Designing a minibinder against a bacterial DUF1934 domain-containing protein

The surface that the binder covers on this DUF1934 domain-containing protein is made of beta strands and their adjoining loops, with aromatic, aliphatic and polar side chains all on offer. The binder has 72 residues and three helices. All structures and outcomes here are computed, so each verdict is a prediction rather than an assay result.

Target sequence: MNKANNSHNTEITICSTQHDISEETTETVYTGEYRFLAGTHIISYDEYFQEEGNIPSKTTSLVKINENFIHIAKKGTITTQMHFDPCKTYQGNYQTPFGSFAMLIDTEQISVSEQENEIKADFKYHLSLNHCPVSRYTIQIRIKK

Starting binder: MRRRRRRENENEEVKMSLIEKAKKRGSEEVAAILDILYNLPGFNLSPEQAEKLFEYVLKKFGKKEGEEEEEQ

This is the structural model for those sequences.
């Protein structure tokens, strides 16, 4: 086990299937930073967007993964939190420039495995906005060690 | 590459197009929902898939002609 400040660059792949719209899987790949701390895999990565003011806007995502939950927080141009725990419904209030919504997340299962070169987290969840069901999702997160 | 490496910029362009389309139709609720859905984990849609998402959101959450009136 590396010491607490032993983080390193890594590649993070997030795959998503939005079951009620398409059964095709979408995939996003990020370059970010990985560390392992107190039984939790911790990943951070940045996203940059072009802006007319010549200053690119930035959103930083922090992903925490262990056998009990997955937590994804974004801060910056977009500020959100999503918590995936099979034992309880996550309830949040999502603010957007276009309105505010109650967000509910019900998580079916979480599976975390560690392979020789890779950490893989798989989970499924149901999303509701303002108490209206939106869709079911299957997510896989892969992190190069 | 089969994987799209610059997905952040492409996603944002597709998202902004859908949001402007929703605002043009006078639906701030649909625009807000699209903004939320585009920030879900792993979200990265082709233009064709984005159009399907837009139509899905309009169908589930959009104001149709007469919906504000509660349809007598």
């Amino acid at each position: 086990m590396n010491k607490a400040n032993n983080s390193h660059n890594t590649e993070i792949t997030i795959c998503s299937t939005q079951h009620d719209i398409s059964e095709e899987t979408t995939e996003t790949v990020y370059t970010g930073e990985y560390r392992f701390l107190a039984g939790t895999h911790i990943i951070s990565y940045d996203e940059y967007f072009q802006e007319e003011g010549n200053i690119p806007s930035k959103t930083t995502s922090l992903v925490k993964i262990n056998e009990n939950f997955i937590h994804i927080a974004k801060k910056g141009t977009i500020t959100t939190q999503m918590h995936f725990d099979p034992c309880k419904t996550y309830q949040g209030n999502y603010q957007t420039p276009f309105g505010s919504f109650a967000m509910l997340i019900d998580t079916e299962q979480i599976s975390v495995s560690e392979q020789e070169n890779e950490i893989k987290a798989d989970f499924k969840y149901h999303l509701s906005l303002n108490h209206c069901p939106v869709s079911r999702y299957t997510i896989q997160i892969r992190i190069k060690k | 590459m089969r994987r799209r490496r610059r997905r952040e910029n492409e996603n944002e362009e597709v998202k902004m197009s859908l949001i402007e389309k929703a605002k043009k139709r006078g639906s701030e609720e649909v625009a807000a929902i699209l903004d939320i859905l585009y920030n879900l984990p792993g979200f990265n849609l082709s233009p064709e898939q984005a159009e399907k998402l837009f139509e899905y959101v309009l169908k589930k959450f959009g104001k149709k002609e007469g919906e504000e009136e509660e349809e007598q």

At the outset, the binder's second helix lies against the target's Tyr94, Thr96, Phe98 and Phe101. The following loop reaches the target's Met82, Leu127 and Tyr137, and the third helix meets its Asp20, Ile21 and Val134. Each variant is made from, and compared with, the best design so far, called the template.

1. With phenylalanine in place of Leu40 and lysine in place of Gln49, predicted binding is far worse than that of the template. The binder's Leu40 sits in the loop against the target's Met82, Leu127 and Tyr137, while its Gln49, on the third helix, hydrogen-bonds to the target's Glu24. The variant cannot be placed reliably, so there are no new contacts to interpret. A ring may fit the leucine's site poorly, but either replacement could be responsible.

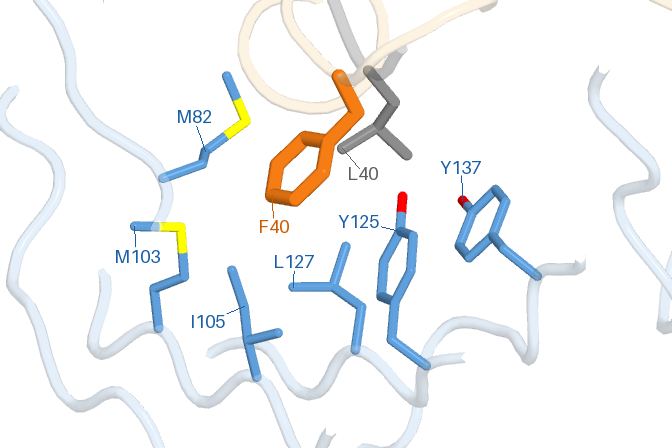
Phenylalanine in place of Leu40, with the old side chain in gray, the new one in orange and target residues, including Met82, Leu127 and Tyr137, in blue. The close-ups each come from a single predicted structure, whose polar contacts are dashed; the discussion ignores those that don't recur across predictions.

2. For methionine in place of Asn44 and serine in place of Phe61, the computed verdict is weaker binding. In the loop, Asn44 hydrogen-bonds to the backbone of the target's Glu27, whereas methionine only grazes the target's Thr26. On the third helix, serine gives up the phenylalanine's packing against the target's Cys132 and Val134. Both losses plausibly matter, and a new hydrogen bond from the binder's Glu8 to the backbone of the target's Tyr48 apparently cannot offset them.

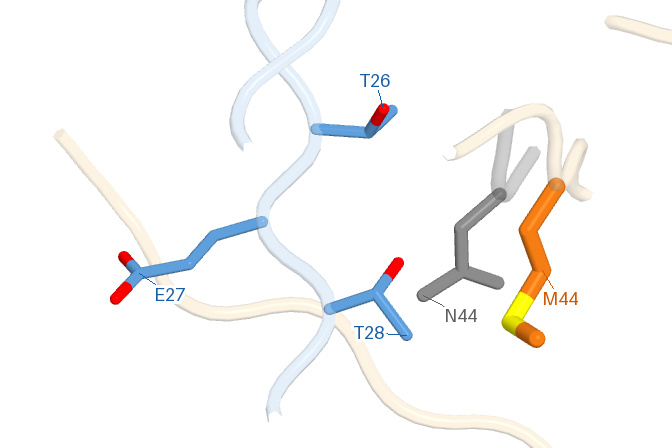
Methionine in place of Asn44, with the target's Thr26, Glu27 and Thr28.

3. Serine in place of Asn39, together with histidine in place of Leu40, is expected to weaken binding. The shorter serine keeps little of the asparagine's contact with the target's Ile78. Histidine hydrogen-bonds to the target's Tyr125 and rests against it and Tyr137, but leaves Met82 and Leu127. A polar ring is probably poor compensation for a leucine among hydrophobic neighbors, though the serine may share the blame.

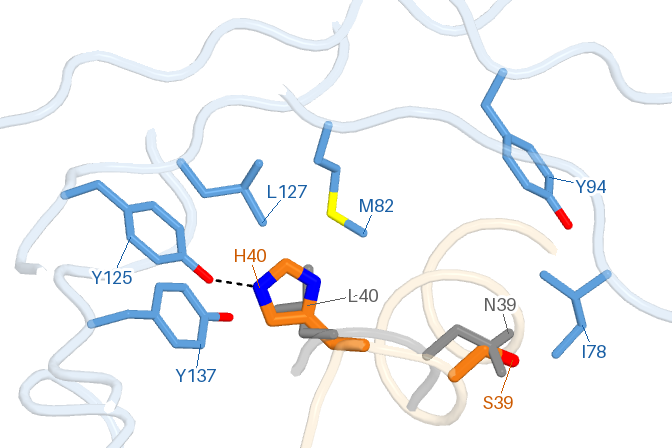
Histidine in place of Leu40 and serine in place of Asn39, with target residues including Ile78, Met82, Tyr125 and Tyr137.

4. The binder with asparagine in place of Met1, proline in place of Glu28 and phenylalanine in place of Asp35 is predicted to outbind the template. Position 1 has no lasting target contact, and position 28 only brushes the target's Phe98, before and after. On the second helix, however, Asp35 skims a largely hydrophobic patch, whereas phenylalanine settles against the target's Ile78, Tyr94, Thr96, Pro97 and Phe98. Covering that patch is the likeliest source of the gain, although it is not tested alone. The binder's Gly42 also gains a backbone hydrogen bond to the target's Thr28. All three replacements enter the template.

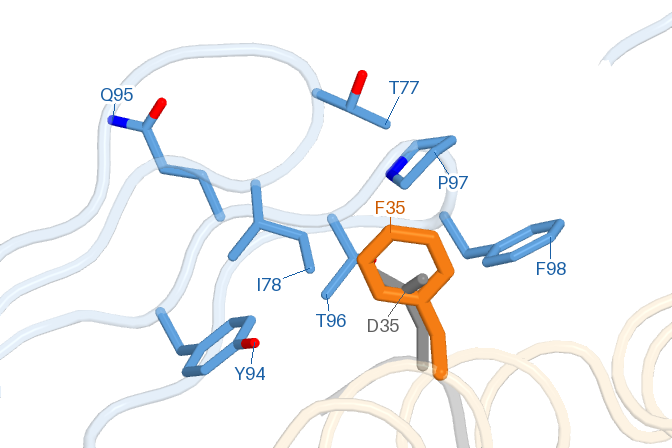
Phenylalanine in place of Asp35, with target residues including Ile78, Tyr94, Thr96, Pro97 and Phe98.

5. Modelled binding with phenylalanine in place of Leu40 and valine in place of Asn44 falls far below the template's. The ring keeps the target's Met82 and Leu127 and reaches Met103, Ile105 and Tyr125, but loses Tyr137. Valine touches the target's Thr28 without the backbone hydrogen bond that Asn44 makes there in this template. The binder's Gly42 also loses its bond to Thr28, and its Phe43 leaves the target's Gln18. The larger side chain may displace the loop, which would fit variant 1, though neither variant isolates it.

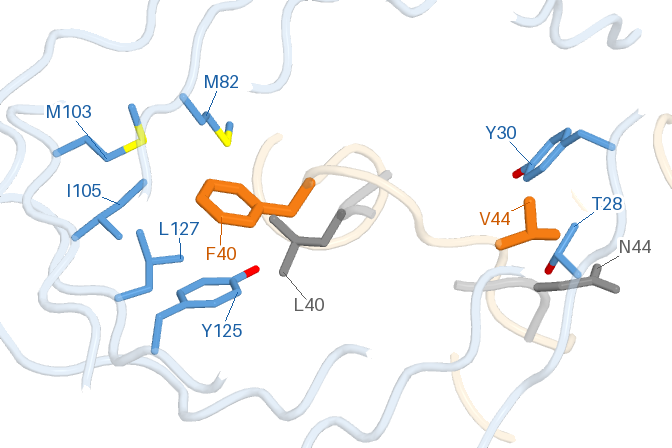
Phenylalanine in place of Leu40 and valine in place of Asn44, with target residues including Thr28, Met82, Met103 and Tyr125.

6. For aspartate in place of Glu8, the prediction is unchanged binding. Neither side chain holds a lasting contact with the target from this first-helix position, so shortening it while keeping the charge presumably matters little. The template retains Glu8.

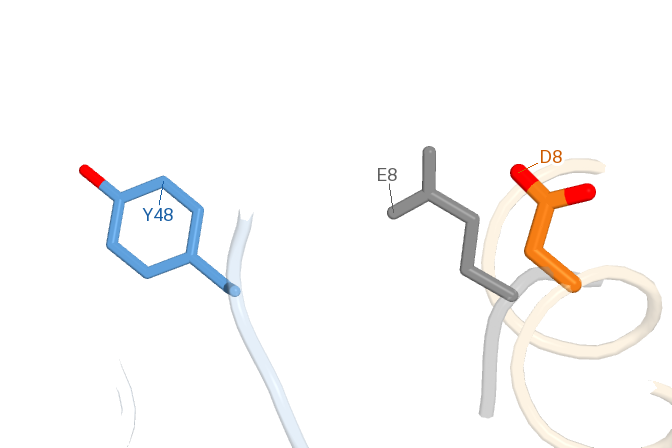
Aspartate in place of Glu8, with the target's Tyr48.

7. Arginine in place of Met16, combined with alanine in place of Leu53, is expected to improve binding. On the first helix, methionine has no persistent target contact, while the long, polar arginine hydrogen-bonds to the backbone of the target's Gln50. On the third helix, alanine touches the target's Ile21 more lightly than leucine does. The binder's Lys52 gains a salt bridge to the target's Glu24, though its Glu48 also approaches that like charge. The new bond or a resettled third helix could explain the gain, and both replacements are carried forward.

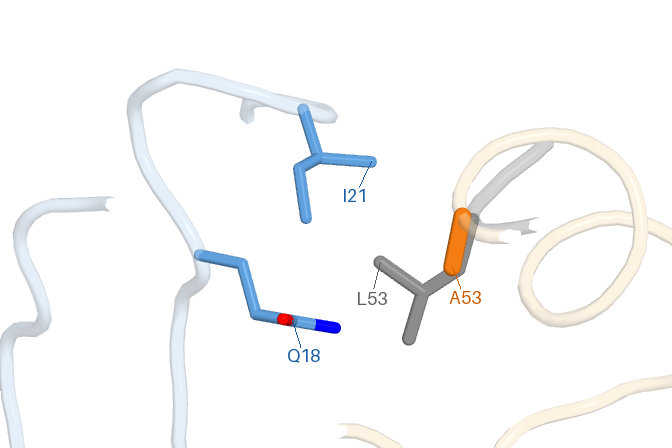
Alanine in place of Leu53, with the target's Gln18 and Ile21.

8. The binder with aspartate in place of Leu37, valine in place of Leu40 and arginine in place of Lys60 is predicted to underperform the template badly. At position 37, on the second helix, packing against the target's Val134 gives way to hydrogen bonds with its Gln18, Ser135 and Tyr137. Valine keeps Tyr137 but falls short of Met82 and Leu127. Arginine bonds to the backbone of the target's Pro133, which lysine only brushes. The added polar contacts probably cannot repay the lost hydrophobic packing and the cost of taking a carboxylate out of water.

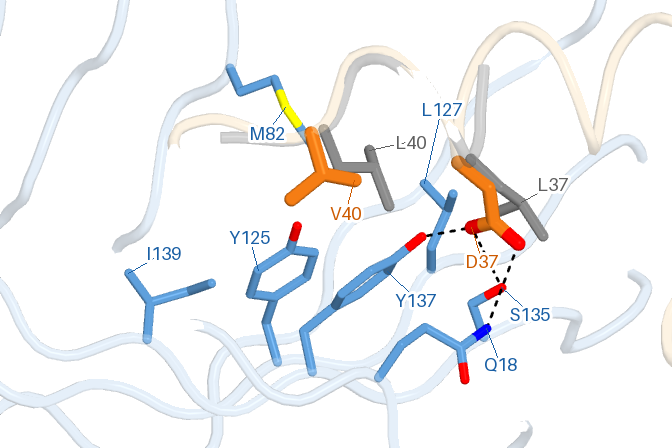
Valine in place of Leu40 and aspartate in place of Leu37, with target residues including Gln18, Met82, Ser135 and Tyr137.

9. With lysine in place of Leu37, tyrosine in place of Phe43 and phenylalanine in place of Ala53, computed binding is much poorer than the template's. The original residues meet the target at Val134, at Ser16 through Gln18 plus Tyr137, and lightly at Ile21, respectively. No trustworthy arrangement emerges for the variant, so contacts cannot explain the loss. The added charge, the hydroxyl and the extra bulk are all suspects.

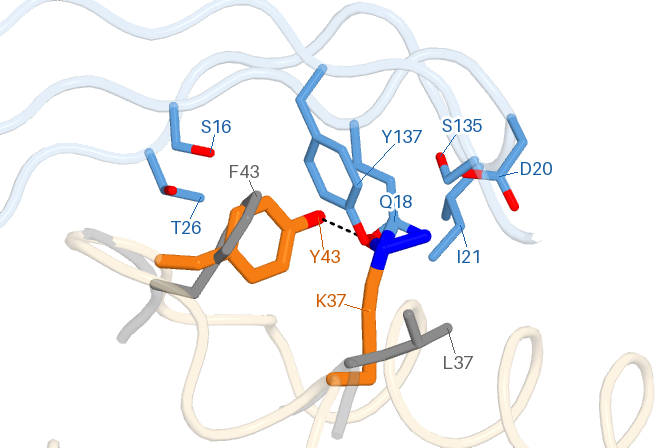
Tyrosine in place of Phe43 and lysine in place of Leu37, with target residues including Ser16, Gln18 and Tyr137.

10. For isoleucine in place of Glu29 and valine in place of Phe43, the modelled verdict is steady binding. Isoleucine, on the second helix, has less contact with the target's Phe101 than glutamate does. Valine keeps the target's Tyr137 but gives up Ser16, Thr17 and Gln18, and the binder's Pro41 and Gly42 lose backbone hydrogen bonds. New contacts from the binder's Phe35 to the target's Tyr94, and from its Gln49 to the target's Glu24 backbone, may compensate. A ring at position 43 thus seems dispensable, but the template stays unchanged.

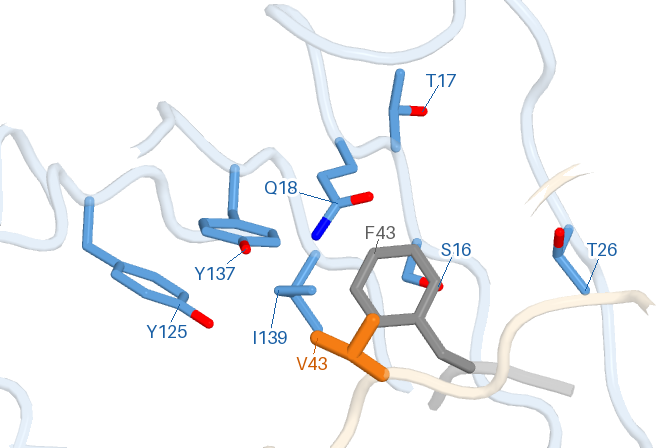
Valine in place of Phe43, with target residues including Ser16, Thr17, Gln18 and Tyr137.

11. Phenylalanine in place of Leu37, serine in place of Gly42 and tyrosine in place of Phe43 are together expected to weaken binding severely. The phenylalanine keeps the target's Val134 and adds Gln18, Ile21 and Ser135. Serine trades the glycine's backbone bond with the target's Thr28 for contacts with Ile14 and Tyr30. Tyrosine bonds to the backbone of the target's Gln18 but leaves Thr17 and Tyr137. These contacts do not plainly account for so large a loss, though three enlarged residues may force the loop into a poorer fit.

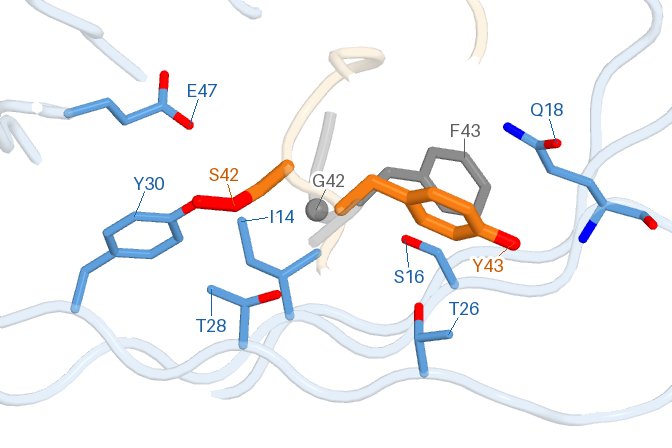
Tyrosine in place of Phe43 and serine in place of Gly42, with target residues including Ile14, Ser16, Gln18 and Tyr30.

12. The binder with proline in place of Arg7 is predicted to match the template. Neither residue engages the target consistently, which may be why a helix breaker is tolerated here in the first helix. The salt bridge from the binder's Lys52 to the target's Glu24 disappears, as does the nearby like-charge pairing, with no net effect. Arg7 stays.

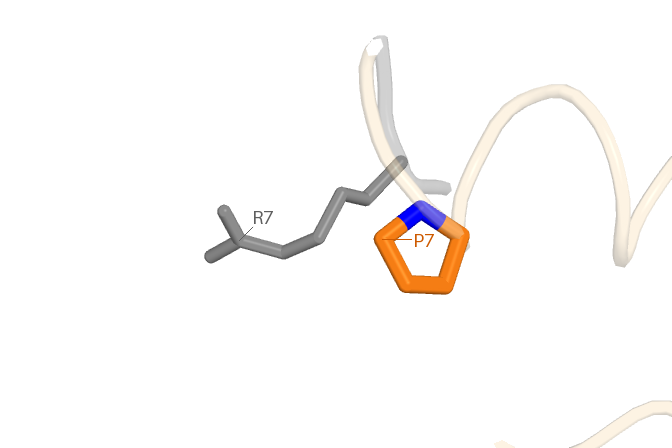
Proline in place of Arg7, with no target residue near enough to be drawn.

13. With glycine in place of Ala32, predicted binding is better than that of the template. On the second helix, the alanine rests against the target's Thr96, Phe98 and Phe101, which glycine touches only lightly. Meanwhile the binder's Phe35 gains contact with the target's Tyr94, its Glu29 hydrogen-bonds to the target's Asn130, and its Asn9 bonds to the backbone of the target's Gln50. Glycine usually costs helix stability, but removing the methyl group may let this helix seat better. The gain belongs to this lone replacement, which joins the template.

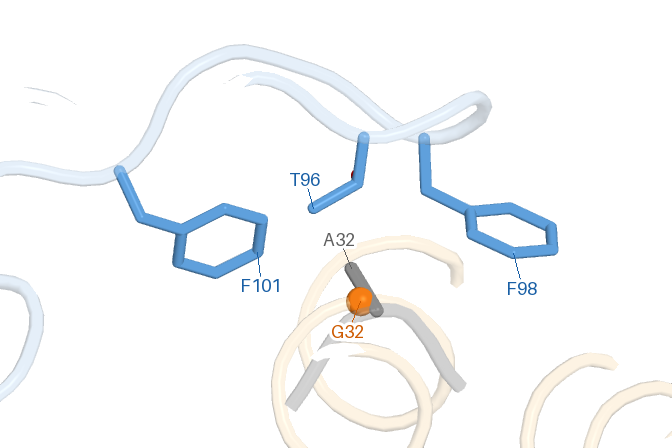
Glycine in place of Ala32, with the target's Thr96, Phe98 and Phe101.

14. For phenylalanine in place of Asn44 and methionine in place of Tyr56, the computed verdict is reduced binding. Position 44 only skims the target's Thr26 and Thr28 with either residue. On the third helix, methionine preserves packing against the target's Asp20 and Ile21 but lacks the tyrosine's hydrogen bond to the Val134 backbone. The bonds recently gained by the binder's Asn9 and Glu29 also vanish. The missing hydroxyl is a plausible cause, although every variant with a hydrophobic residue at position 44 has also fared worse.

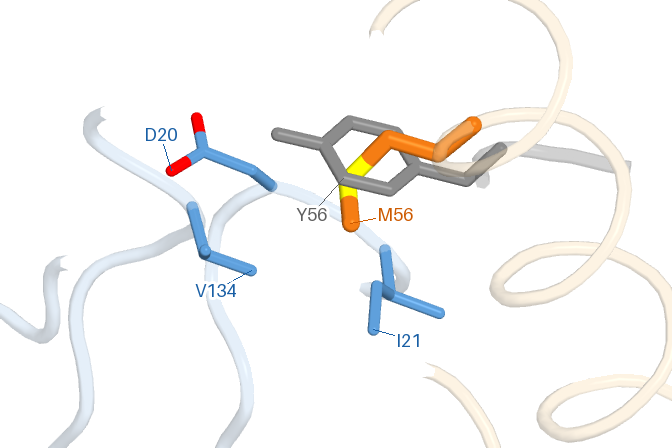
Methionine in place of Tyr56, with the target's Asp20, Ile21 and Val134.

15. Isoleucine in place of Arg2, valine in place of Arg3 and tyrosine in place of Leu45 are expected to leave binding about as it is. Positions 2 and 3 have no lasting target contact before or after. In the loop, Leu45 grazes the target's Gln18 and Thr26, while tyrosine hydrogen-bonds to Gln18, perhaps gaining little over a bond to water. None is kept.

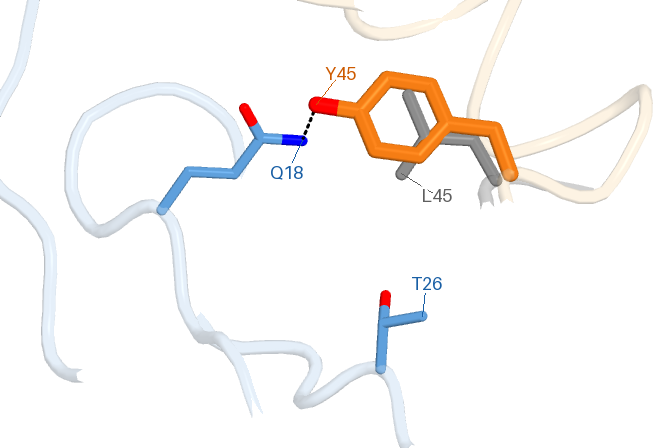
Tyrosine in place of Leu45, with the target's Gln18 and Thr26.

16. The binder with asparagine in place of Gln72 is predicted to perform on a par with the template. This C-terminal residue makes no sustained target contact with either amide, so little change is unsurprising. Gln72 remains.

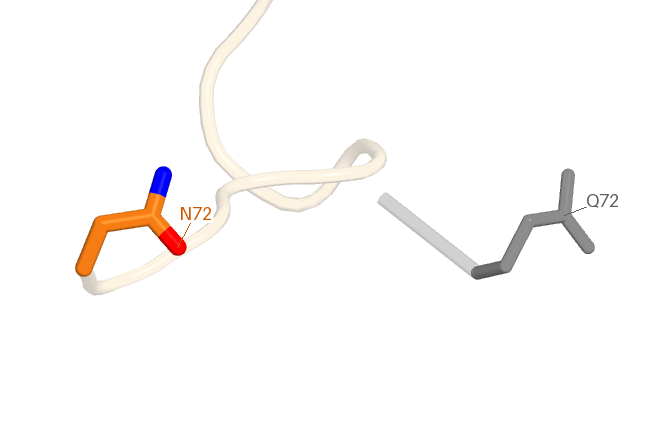
Asparagine in place of Gln72, with the old binder laid onto the new pose and no target residue close enough to be drawn.

The best design overall is variant 13, which carries Asn1, Arg16, Pro28, Gly32, Phe35 and Ala53. It is predicted to bind far better than the starting binder, and its interface is modelled with confidence.

Final binder: NRRRRRRENENEEVKRSLIEKAKKRGSPEVAGILFILYNLPGFNLSPEQAEKAFEYVLKKFGKKEGEEEEEQ

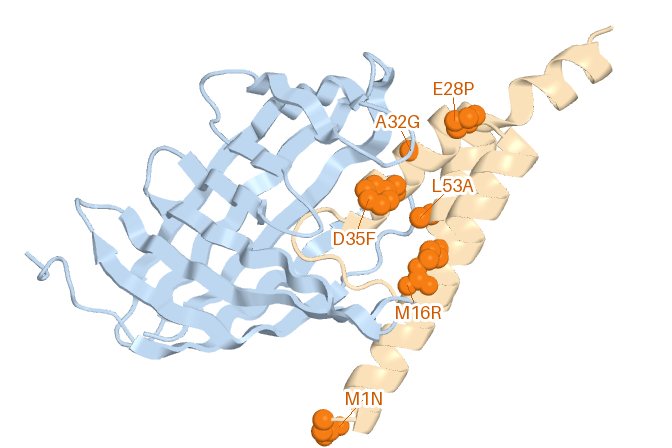
The final complex, with the target in pale blue, the binder in pale orange and side chains that differ from the start as orange spheres.

The predictions favor a binder whose second helix covers the target's hydrophobic surface closely. That means an aromatic ring at position 35 against the target's Ile78, Tyr94, Thr96 and Pro97, and glycine at position 32 facing its Thr96, Phe98 and Phe101. The binder's Ile33 and Ile36, never varied, add packing against the target's Phe101 and Leu129.

They also favor leucine at binder position 37, against the target's Val134, and at position 40, against its Met82, Leu127 and Tyr137. The loop's Pro41 and Gly42 supply backbone hydrogen bonds to the target's Ser16 and Thr28, and position 43 appears to accept phenylalanine or valine. On the third helix, the favored residues are alanine at 53 beside the target's Ile21, tyrosine at 56 bonding to its Val134 backbone, and phenylalanine at 61 against that same valine. The binder's ends seem tolerant.

The predictions argue against charged or aromatic residues at 37, aromatic or shorter ones at 40, tyrosine at 43 and hydrophobic residues at 44, although each was tested only alongside other replacements. Above all, they discourage giving up a well-fitted hydrophobic contact in exchange for extra hydrogen bonds.